# A minibinder against a Myxococcia globin

The surface this binder covers is a mostly helical face of a globin from Myxococcia, where a tryptophan and several aliphatic side chains lie among acidic ones.

Target sequence, possibly one domain of the protein: MSRTATAKDVASGAPLAEPAPDADALWRALETIAGCQEALVERLYEDFFARCPEARPLFGVYAIAEREEMVAETLRSIVALHEGEPWLEGNLEALGRSHEEYGVTSSMYPIFVESFVASVGAAAGVPLDEAAQTALRSAIAHVTERMRVAGEASARPT

Starting binder, 73 residues: MKRRPRFYLLLASIEFKGKKYRAIAQAYRRGNNLTISQMTGIKDPELKEKAKKKLEELAKELAKEIEEEEEEE

Here is the predicted structure of the unmutated complex.
């Protein structure tokens, strides 16, 4: 009987199972992004470079450093992840290898994740609800982790 | 001058046979037009065409808004 008093209907989900990322929550994050894409691009790069100044030179020299394209590729990837597109894994591996060649370090990926999430709320002018923020963070983290691993693998000789 | 993205995310909610469906597309700006470059994988041909038309309408509306804002800047 000791377990039943702590279960709550809505606030935290059931203690017996961890809920899967909410597809509706990710949709709400994408709707928010779609309404503020212009502001998002500007805010993301200001925020990211403030957190990670060593990344700034990468964006002035290489094609993957185009501000708009990096946002577009991130969004393309999390949509493909959500849809289960079979091409995504190979594409992320190729992107990870290319970023490694251009000097993107492993530590830059988690910084980019948090910067992206923070910038969506700032660009929209209202915070994402907690479920939407968590779903967005998880999706971007998944995509960037696959890139990070592929980049590390390509940096090893033989 | 404001820099505006060349890529836009478009989202539509579609009702089809009593159920709601979601469609997502990426559109790229070329001049004063936004062109759908990728759309979510919808297998039903009738739903896919309906989703495509709705997303193309959104792209045209957004392109017009961008053009008007640039003329005012």
């Amino acid at each position: 009987m000791s377990r039943t008093a702590t279960a709550k209907d809505v606030a935290s989900g059931a203690p017996l199972a961890e809920p899967a990322p909410d597809a509706d929550a990710l949709w709400r994050a994408l709707e928010t992004i779609a309404g503020c894409q212009e502001a998002l691009v500007e805010r993301l790069y200001e925020d990211f470079f403030a957190r990670c100044p060593e990344a700034r030179p990468l964006f002035g020299v290489y094609a993957i450093a185009e501000r708009e394209e990096m946002v577009a590729e991130t969004l393309r990837s999390i949509v493909a992840l959500h849809e289960g597109e079979p091409w995504l894994e190979g594409n992320l591996e190729a992107l990870g290898r290319s970023h490694e060649e251009y000097g993107v370090t492993s530590s830059m990926y988690p910084i980019f994740v948090e910067s992206f999430v923070a910038s969506v709320g700032a660009a929209a002018g209202v915070p994402l609800d907690e479920a939407a923020q968590t779903a967005l963070r998880s999706a971007i983290a998944h995509v960037t982790e696959r890139m990070r691993v592929a980049g590390e693998a390509s940096a090893r000789p033989t | 001058m404001k820099r505006r993205p060349r890529f836009y995310l478009l989202l539509a909610s579609i009702e089809f046979k009593g159920k709601k469906y979601r469609a997502i597309a990426q559109a790229y700006r070329r001049g004063n037009n936004l062109t759908i470059s990728q759309m979510t994988g919808i297998k039903d041909p009738e739903l896919k065409e309906k989703a495509k038309k709705k997303l193309e309408e959104l792209a045209k509306e957004l392109a017009k808004e961008i053009e008007e804002e640039e003329e005012e800047e």

The binder's first two strands lie across target W27, L30, L75 and V79, and its N-terminal loop meets target E38 and E68. All structures and binding effects here come from computational prediction, not measurement. Swaps always name binder residues, and each design builds on the running best, initially the starting binder.

## Y8L/R22I/T40K

Binder Y8 grazes target Q37, R22 lies against target W27 and salt-bridges to D24, and T40 touches target E83. Together the swaps make for a far worse predicted binder. No reliable pose emerges; isoleucine's inability to pair with D24 may contribute.

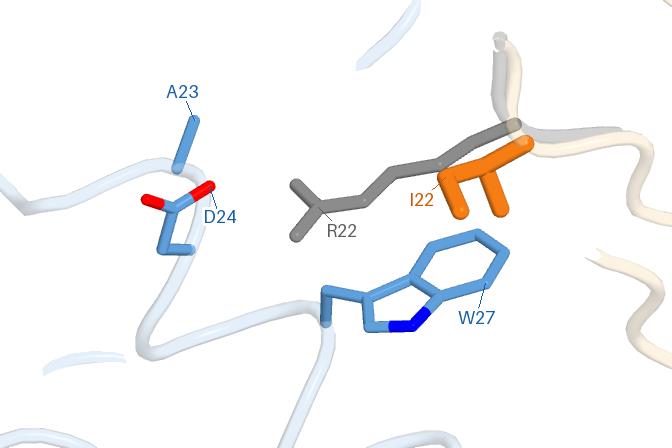
R22I overlaid on the earlier pose near target A23, D24 and W27, with the old side chain gray, the new one orange and target residues blue. Throughout, dashed lines are the polar contacts of just the one model drawn; the text counts only contacts that most of the models share.

## P5L/R6Q/F7K

Binder P5 touches target E38, R6 hydrogen-bonds to target E68's backbone or through its own, and F7 rests against target A72 and L75. The prediction is strongly favorable, and this becomes the running best.

The pose shifts. L5 nestles among target Q37, E38, V41 and E68, Q6 keeps the backbone bond, and K7 salt-bridges to target E69. Broader packing and charge pairing plausibly help, though their shares cannot be separated.

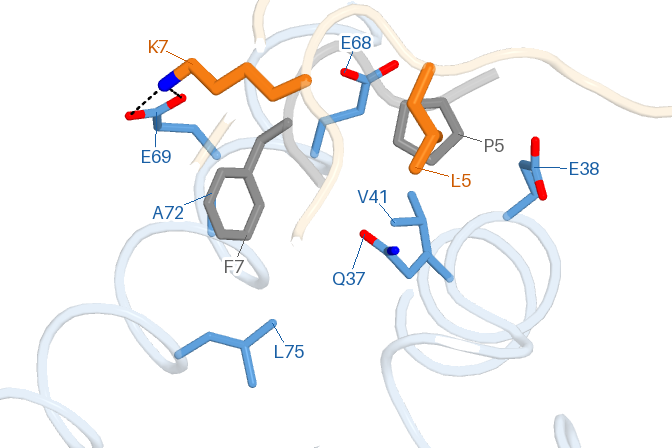
F7K and P5L with target Q37, E38, V41, E68, E69, A72 and L75.

## Q26H/Q38K/G41E

Binder Q26 now hydrogen-bonds to the backbone of target A72, while Q38 and G41 brush target R76 and E83, respectively. Predicted binding is much higher, and all three swaps carry forward.

In another shifted pose, H26 lies against target R76 and V79, binder I24 regains target W27, and T40 hydrogen-bonds to target E83. K38 only skims target W87, and E41 sits unfavorably near target E85, so I suspect better seating of the sheet.

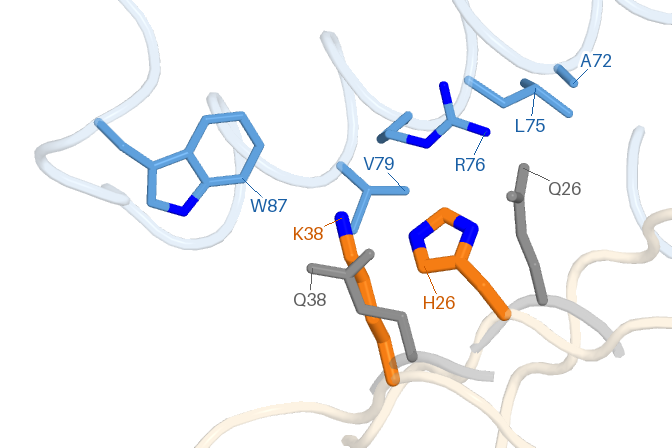
Q26H and Q38K with target A72, L75, R76, V79 and W87.

## L5F/A23L/K38L/I66V

Binder L5 occupies its niche by target V41; A23, K38 and I66 graze target W27, W87 and E38, respectively. Think of this set as a large predicted downgrade. F5 finds no stable contact, the pose moves, and binder Q6 and K7 lose their bonds to target E68 and E69. Perhaps the ring fits poorly and dislodges the loop.

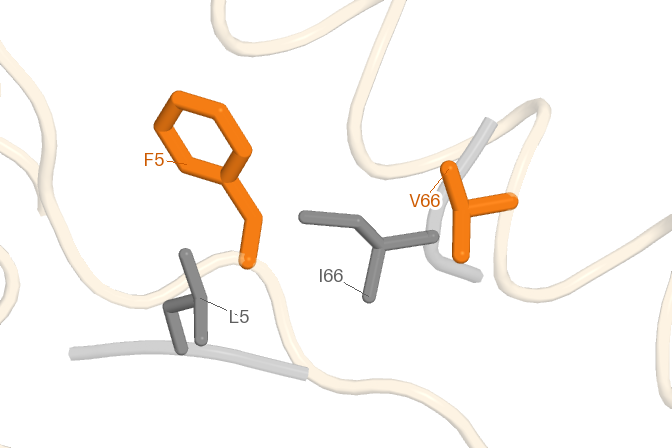
L5F and I66V, with the old binder overlaid on the new pose and no target residue near enough to draw.

## L9M/S13K/A23E

Binder L9 touches target L75 and V79 and makes a backbone hydrogen bond with Q37; S13 and A23 skim target W27. This binder is expected to engage far less tightly than the running best.

M9 keeps the bond but turns toward target L30, I33 and A34, and binder H26 loses target V79. K13 salt-bridges to target E31, while E23 has no lasting contact. The altered hydrophobic packing may outweigh the new charge pair.

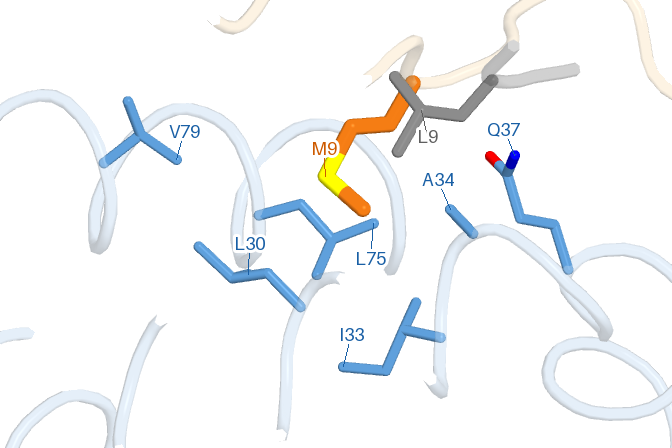
L9M with target L30, I33, A34, Q37, L75 and V79.

## L9E/A12S/R22L

Binder L9 covers target L75 and V79, A12 brushes target W27, and R22 pairs with target D24. The modelled binder is likely much looser than the running best and cannot be placed with confidence. A carboxylate on a hydrophobic patch should be costly, as should losing the salt bridge.

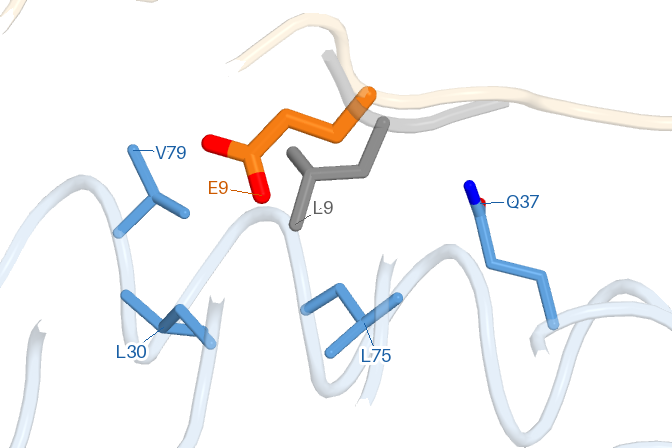
L9E overlaid on the earlier pose, with target L30, Q37, L75 and V79.

## R3Y/Y8L/R22F/I24Q

Binder R3 sits near like-charged target R67, and Y8 now lies along target Q37 and E38, hydrogen-bonding to the latter. R22 and I24 both touch target W27. These swaps make for a far worse predicted binder, with an uncertain pose. Leucine lacks the hydroxyl, phenylalanine lacks the charge, and glutamine is polar, so several losses may add up.

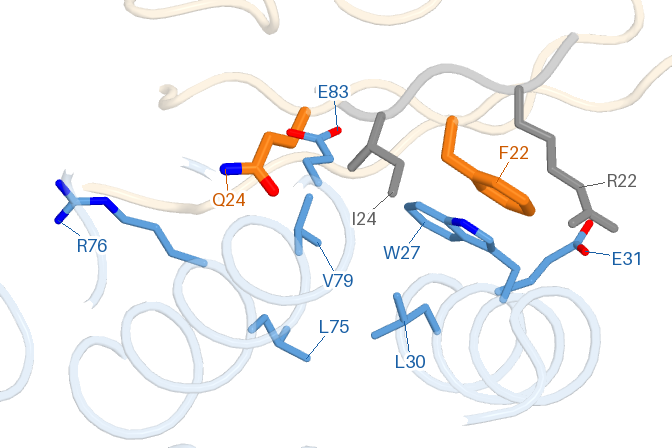
I24Q and R22F with target W27, L30, E31, L75, R76, V79 and E83.

## L9F/A12L/R22Q

Binder L9 meets target L75 and V79, while A12 grazes target W27 and R22 bridges to D24. The computed effect is strongly unfavorable, leaving no trustworthy pose. Added bulk may crowd the first strand, and glutamine cannot replace arginine's charge.

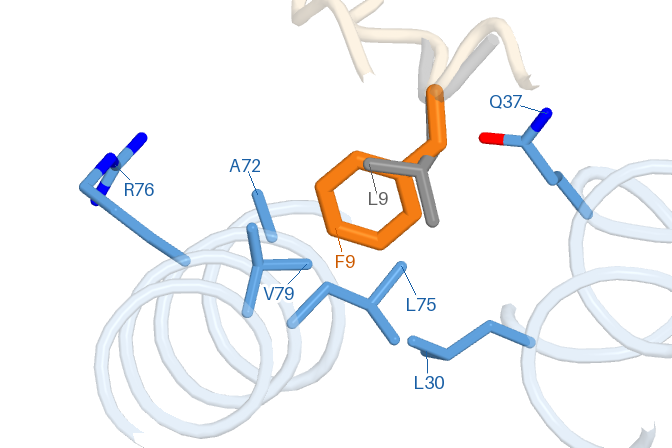
L9F overlaid on the earlier pose, with target L30, Q37, L75 and V79.

## R22H/A23E/I66L/E69T

Binder R22 contacts target D24 and W27, and A23 skims W27; binder I66 and E69 lie near target E38. Predicted binding is much lower. H22 retains W27 but not the salt bridge, suggesting that packing alone falls short here. T69 removes a like-charge encounter, but binder K7 loses its backbone bond with target E68.

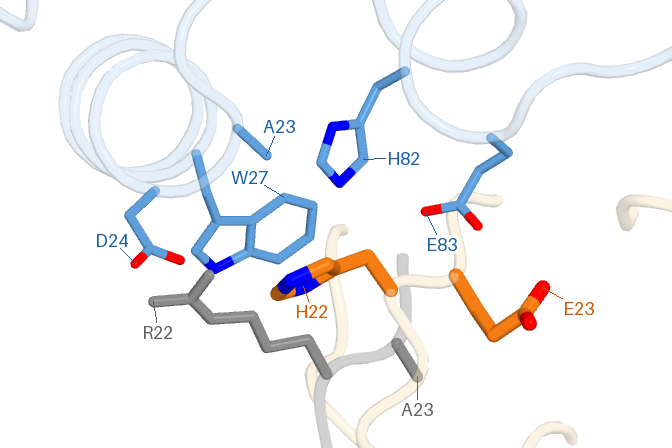
R22H and A23E with target A23, D24, W27, H82 and E83.

## L5Y/Y8V/T40K

Binder L5 reaches target Q37, E38, V41 and E68, Y8 bonds to target E38, and T40 to target E83. Consider this a major downgrade in predicted binding. Y5 hydrogen-bonds to E38 but leaves the rest of the niche, and V8 merely brushes Q37. K40 bonds to E83's backbone, apparently not enough to offset the thinner packing.

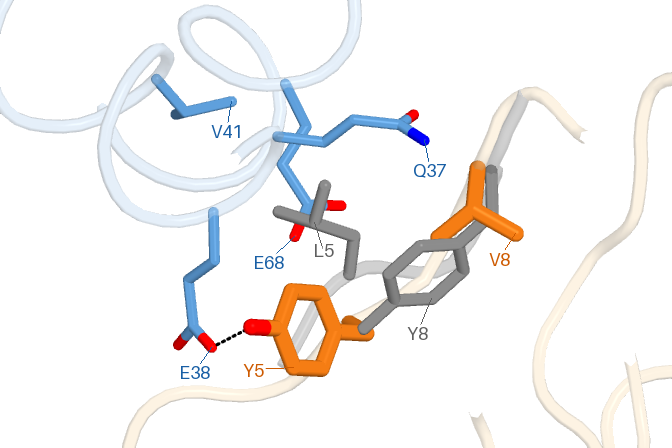
L5Y and Y8V with target Q37, E38, V41 and E68.

## R3Q/Y8R/L11Y/I24V

Binder R3 neighbors target R67, and Y8 bonds to target E38. L11 sits against target W27, L30 and E31, and I24 against W27 and V79. This binder is predicted to hold far less tightly than the running best, with no dependable pose. Enlarging L11 while shrinking I24 may spoil the fit around the tryptophan.

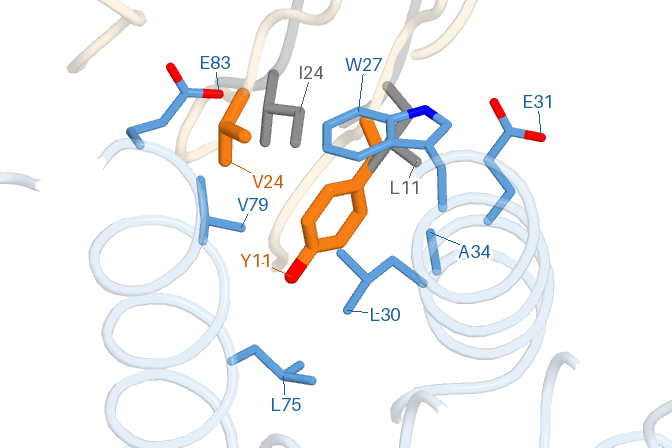
L11Y and I24V with target W27, L30, E31, A34, L75, V79 and E83.

## R3K/A23P/E69D

Binder R3 and E69 sit near like charges, target R67 and E38, and A23 grazes target W27. The prediction is a much looser binder than the running best. K3 skims target E38 and I64, P23 and D69 make no persistent contact, and binder H26 loses target V79. The contacts explain little, though proline could distort the second strand.

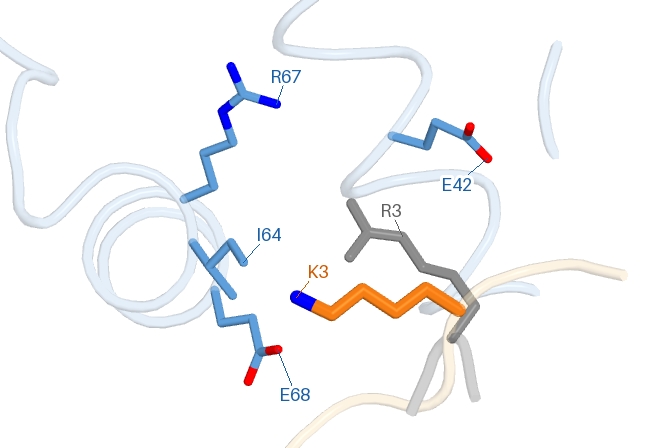
R3K with target E42, I64, R67 and E68.

## R4H/S13K/L58I/E73Q

Binder R4 brushes target E38 and S13 brushes target W27; L58 and E73 have no consistent target contact. The swaps make for a better predicted binder, and all carry forward.

K13 lies along W27 and salt-bridges to target E31, while the other three positions contact the target much as before. Lysine's aliphatic stem and charged tip are the likeliest explanation, although S13K is not isolated and also appeared in the losing L9M/S13K/A23E.

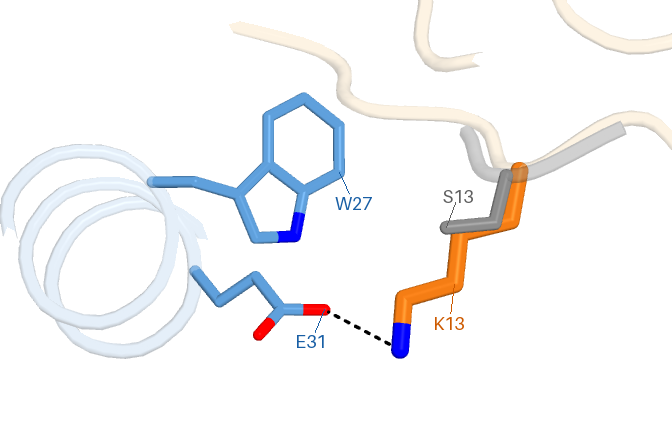
S13K with target W27 and E31.

## L5H/R22V/I24W

Binder L5 sits by target V41, R22 pairs with target D24, and I24 spans target W27 and V79. The modelled effect is strongly unfavorable, and the pose is unresolved. Valine forfeits the charge pair, and the rings may not fit spaces suited to aliphatic side chains.

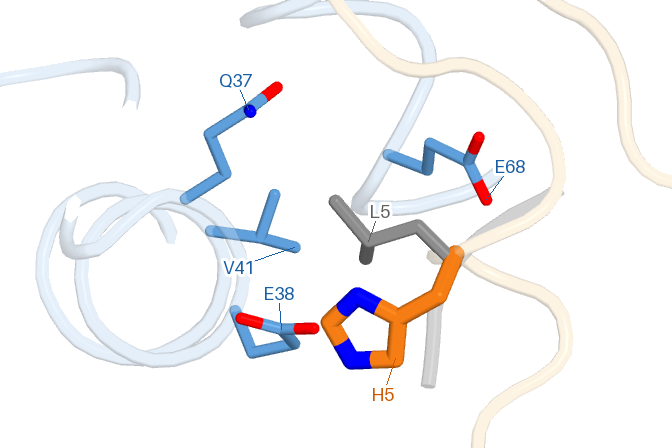
L5H overlaid on the earlier pose, with target Q37, E38, V41 and E68.

## L5F/Y8E/L9P

Binder L5, Y8 and L9 all meet target Q37, with Y8 also bonding to target E38. Expected binding is far lower, without a credible pose. Glutamate probably repels E38, and proline lacks the amide hydrogen that the backbone bond with Q37 may need.

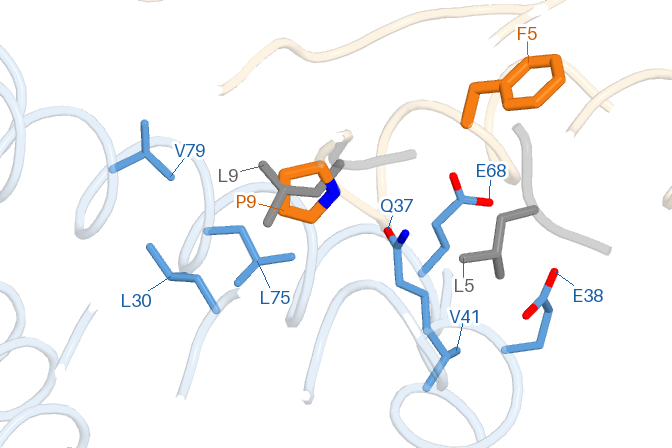
L5F and L9P overlaid on the earlier pose, with target Q37, E38, V41, E68 and L75.

## L5H/L9N/I24P

Binder L5, L9 and I24 rest against target V41, L75 and V79, respectively. Read this as a steep predicted downgrade. The binder has no well-defined placement, plausibly because polar groups replace hydrophobic ones and proline interrupts a strand.

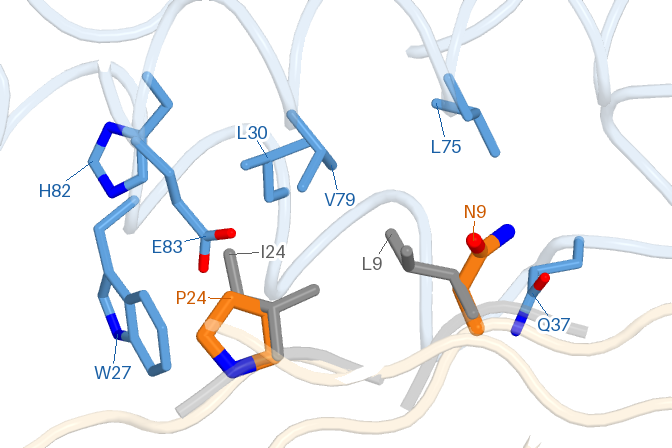
L9N and I24P overlaid on the earlier pose, with target W27, L30, Q37, L75 and V79.

## R3A/Y8N/L11Y/K13R

Binder R3 grazes target E38 and Y8 bonds to it; L11 and K13 both contact target W27 and E31. This binder is predicted to engage much less tightly than the running best, and its pose is doubtful. Arginine preserves the charge, so I suspect the lost ring at 8 or the extra bulk at 11.

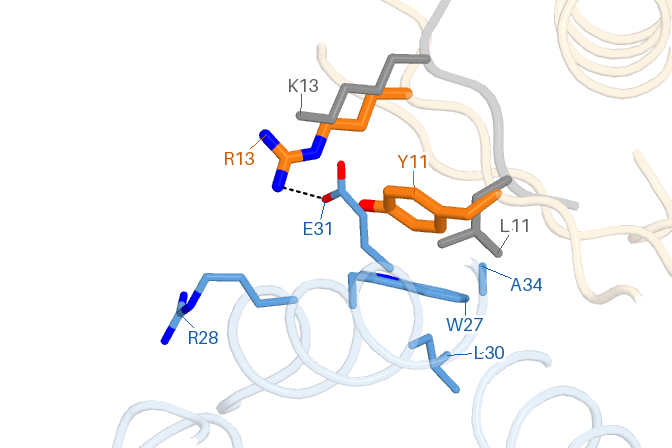
L11Y and K13R with target W27, R28, L30, E31 and A34.

## What this target wants

The overall best combines P5L/R6Q/F7K, Q26H/Q38K/G41E and R4H/S13K/L58I/E73Q. It is predicted to bind far better than the start, with a confidently modelled interface.

Final sequence: MKRHLQKYLLLAKIEFKGKKYRAIAHAYRRGNNLTISKMTEIKDPELKEKAKKKLEEIAKELAKEIEEEEEEQ

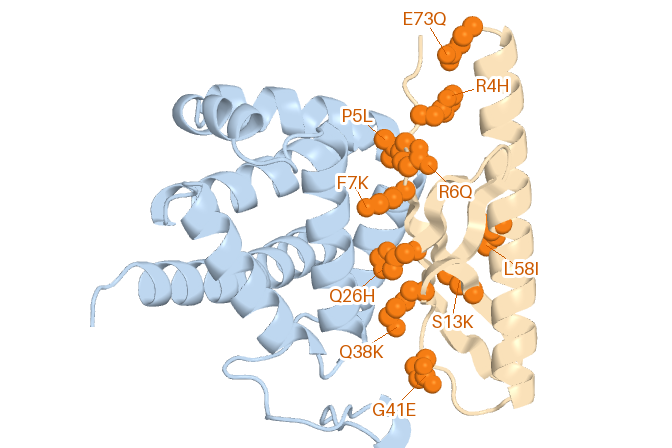
The final complex, with the target pale blue, the binder pale orange and side chains that differ from the start as orange spheres.

The predictions favor an aliphatic center: binder L9 on target L75, L11 on target W27 and L30, and I24 on target W27 and V79, with H26 alongside on target R76 and V79. At one edge they favor binder L5 by target V41, Y8 hydrogen-bonded to target E38, and backbone bonds with target Q37 and E68.

Around the rim they favor positive charges facing acids: binder K7 with target E69, K13 with E31, R22 with D24 and, in the final model, K38 with E85. Binder T40 adds a hydrogen bond to target E83.

Since swaps always came in groups, single-position lessons remain inferences. The predictions argue against rings at binder position 5, prolines in the strands, polar or bulkier replacements for L9, L11 and I24, and giving up Y8 or R22.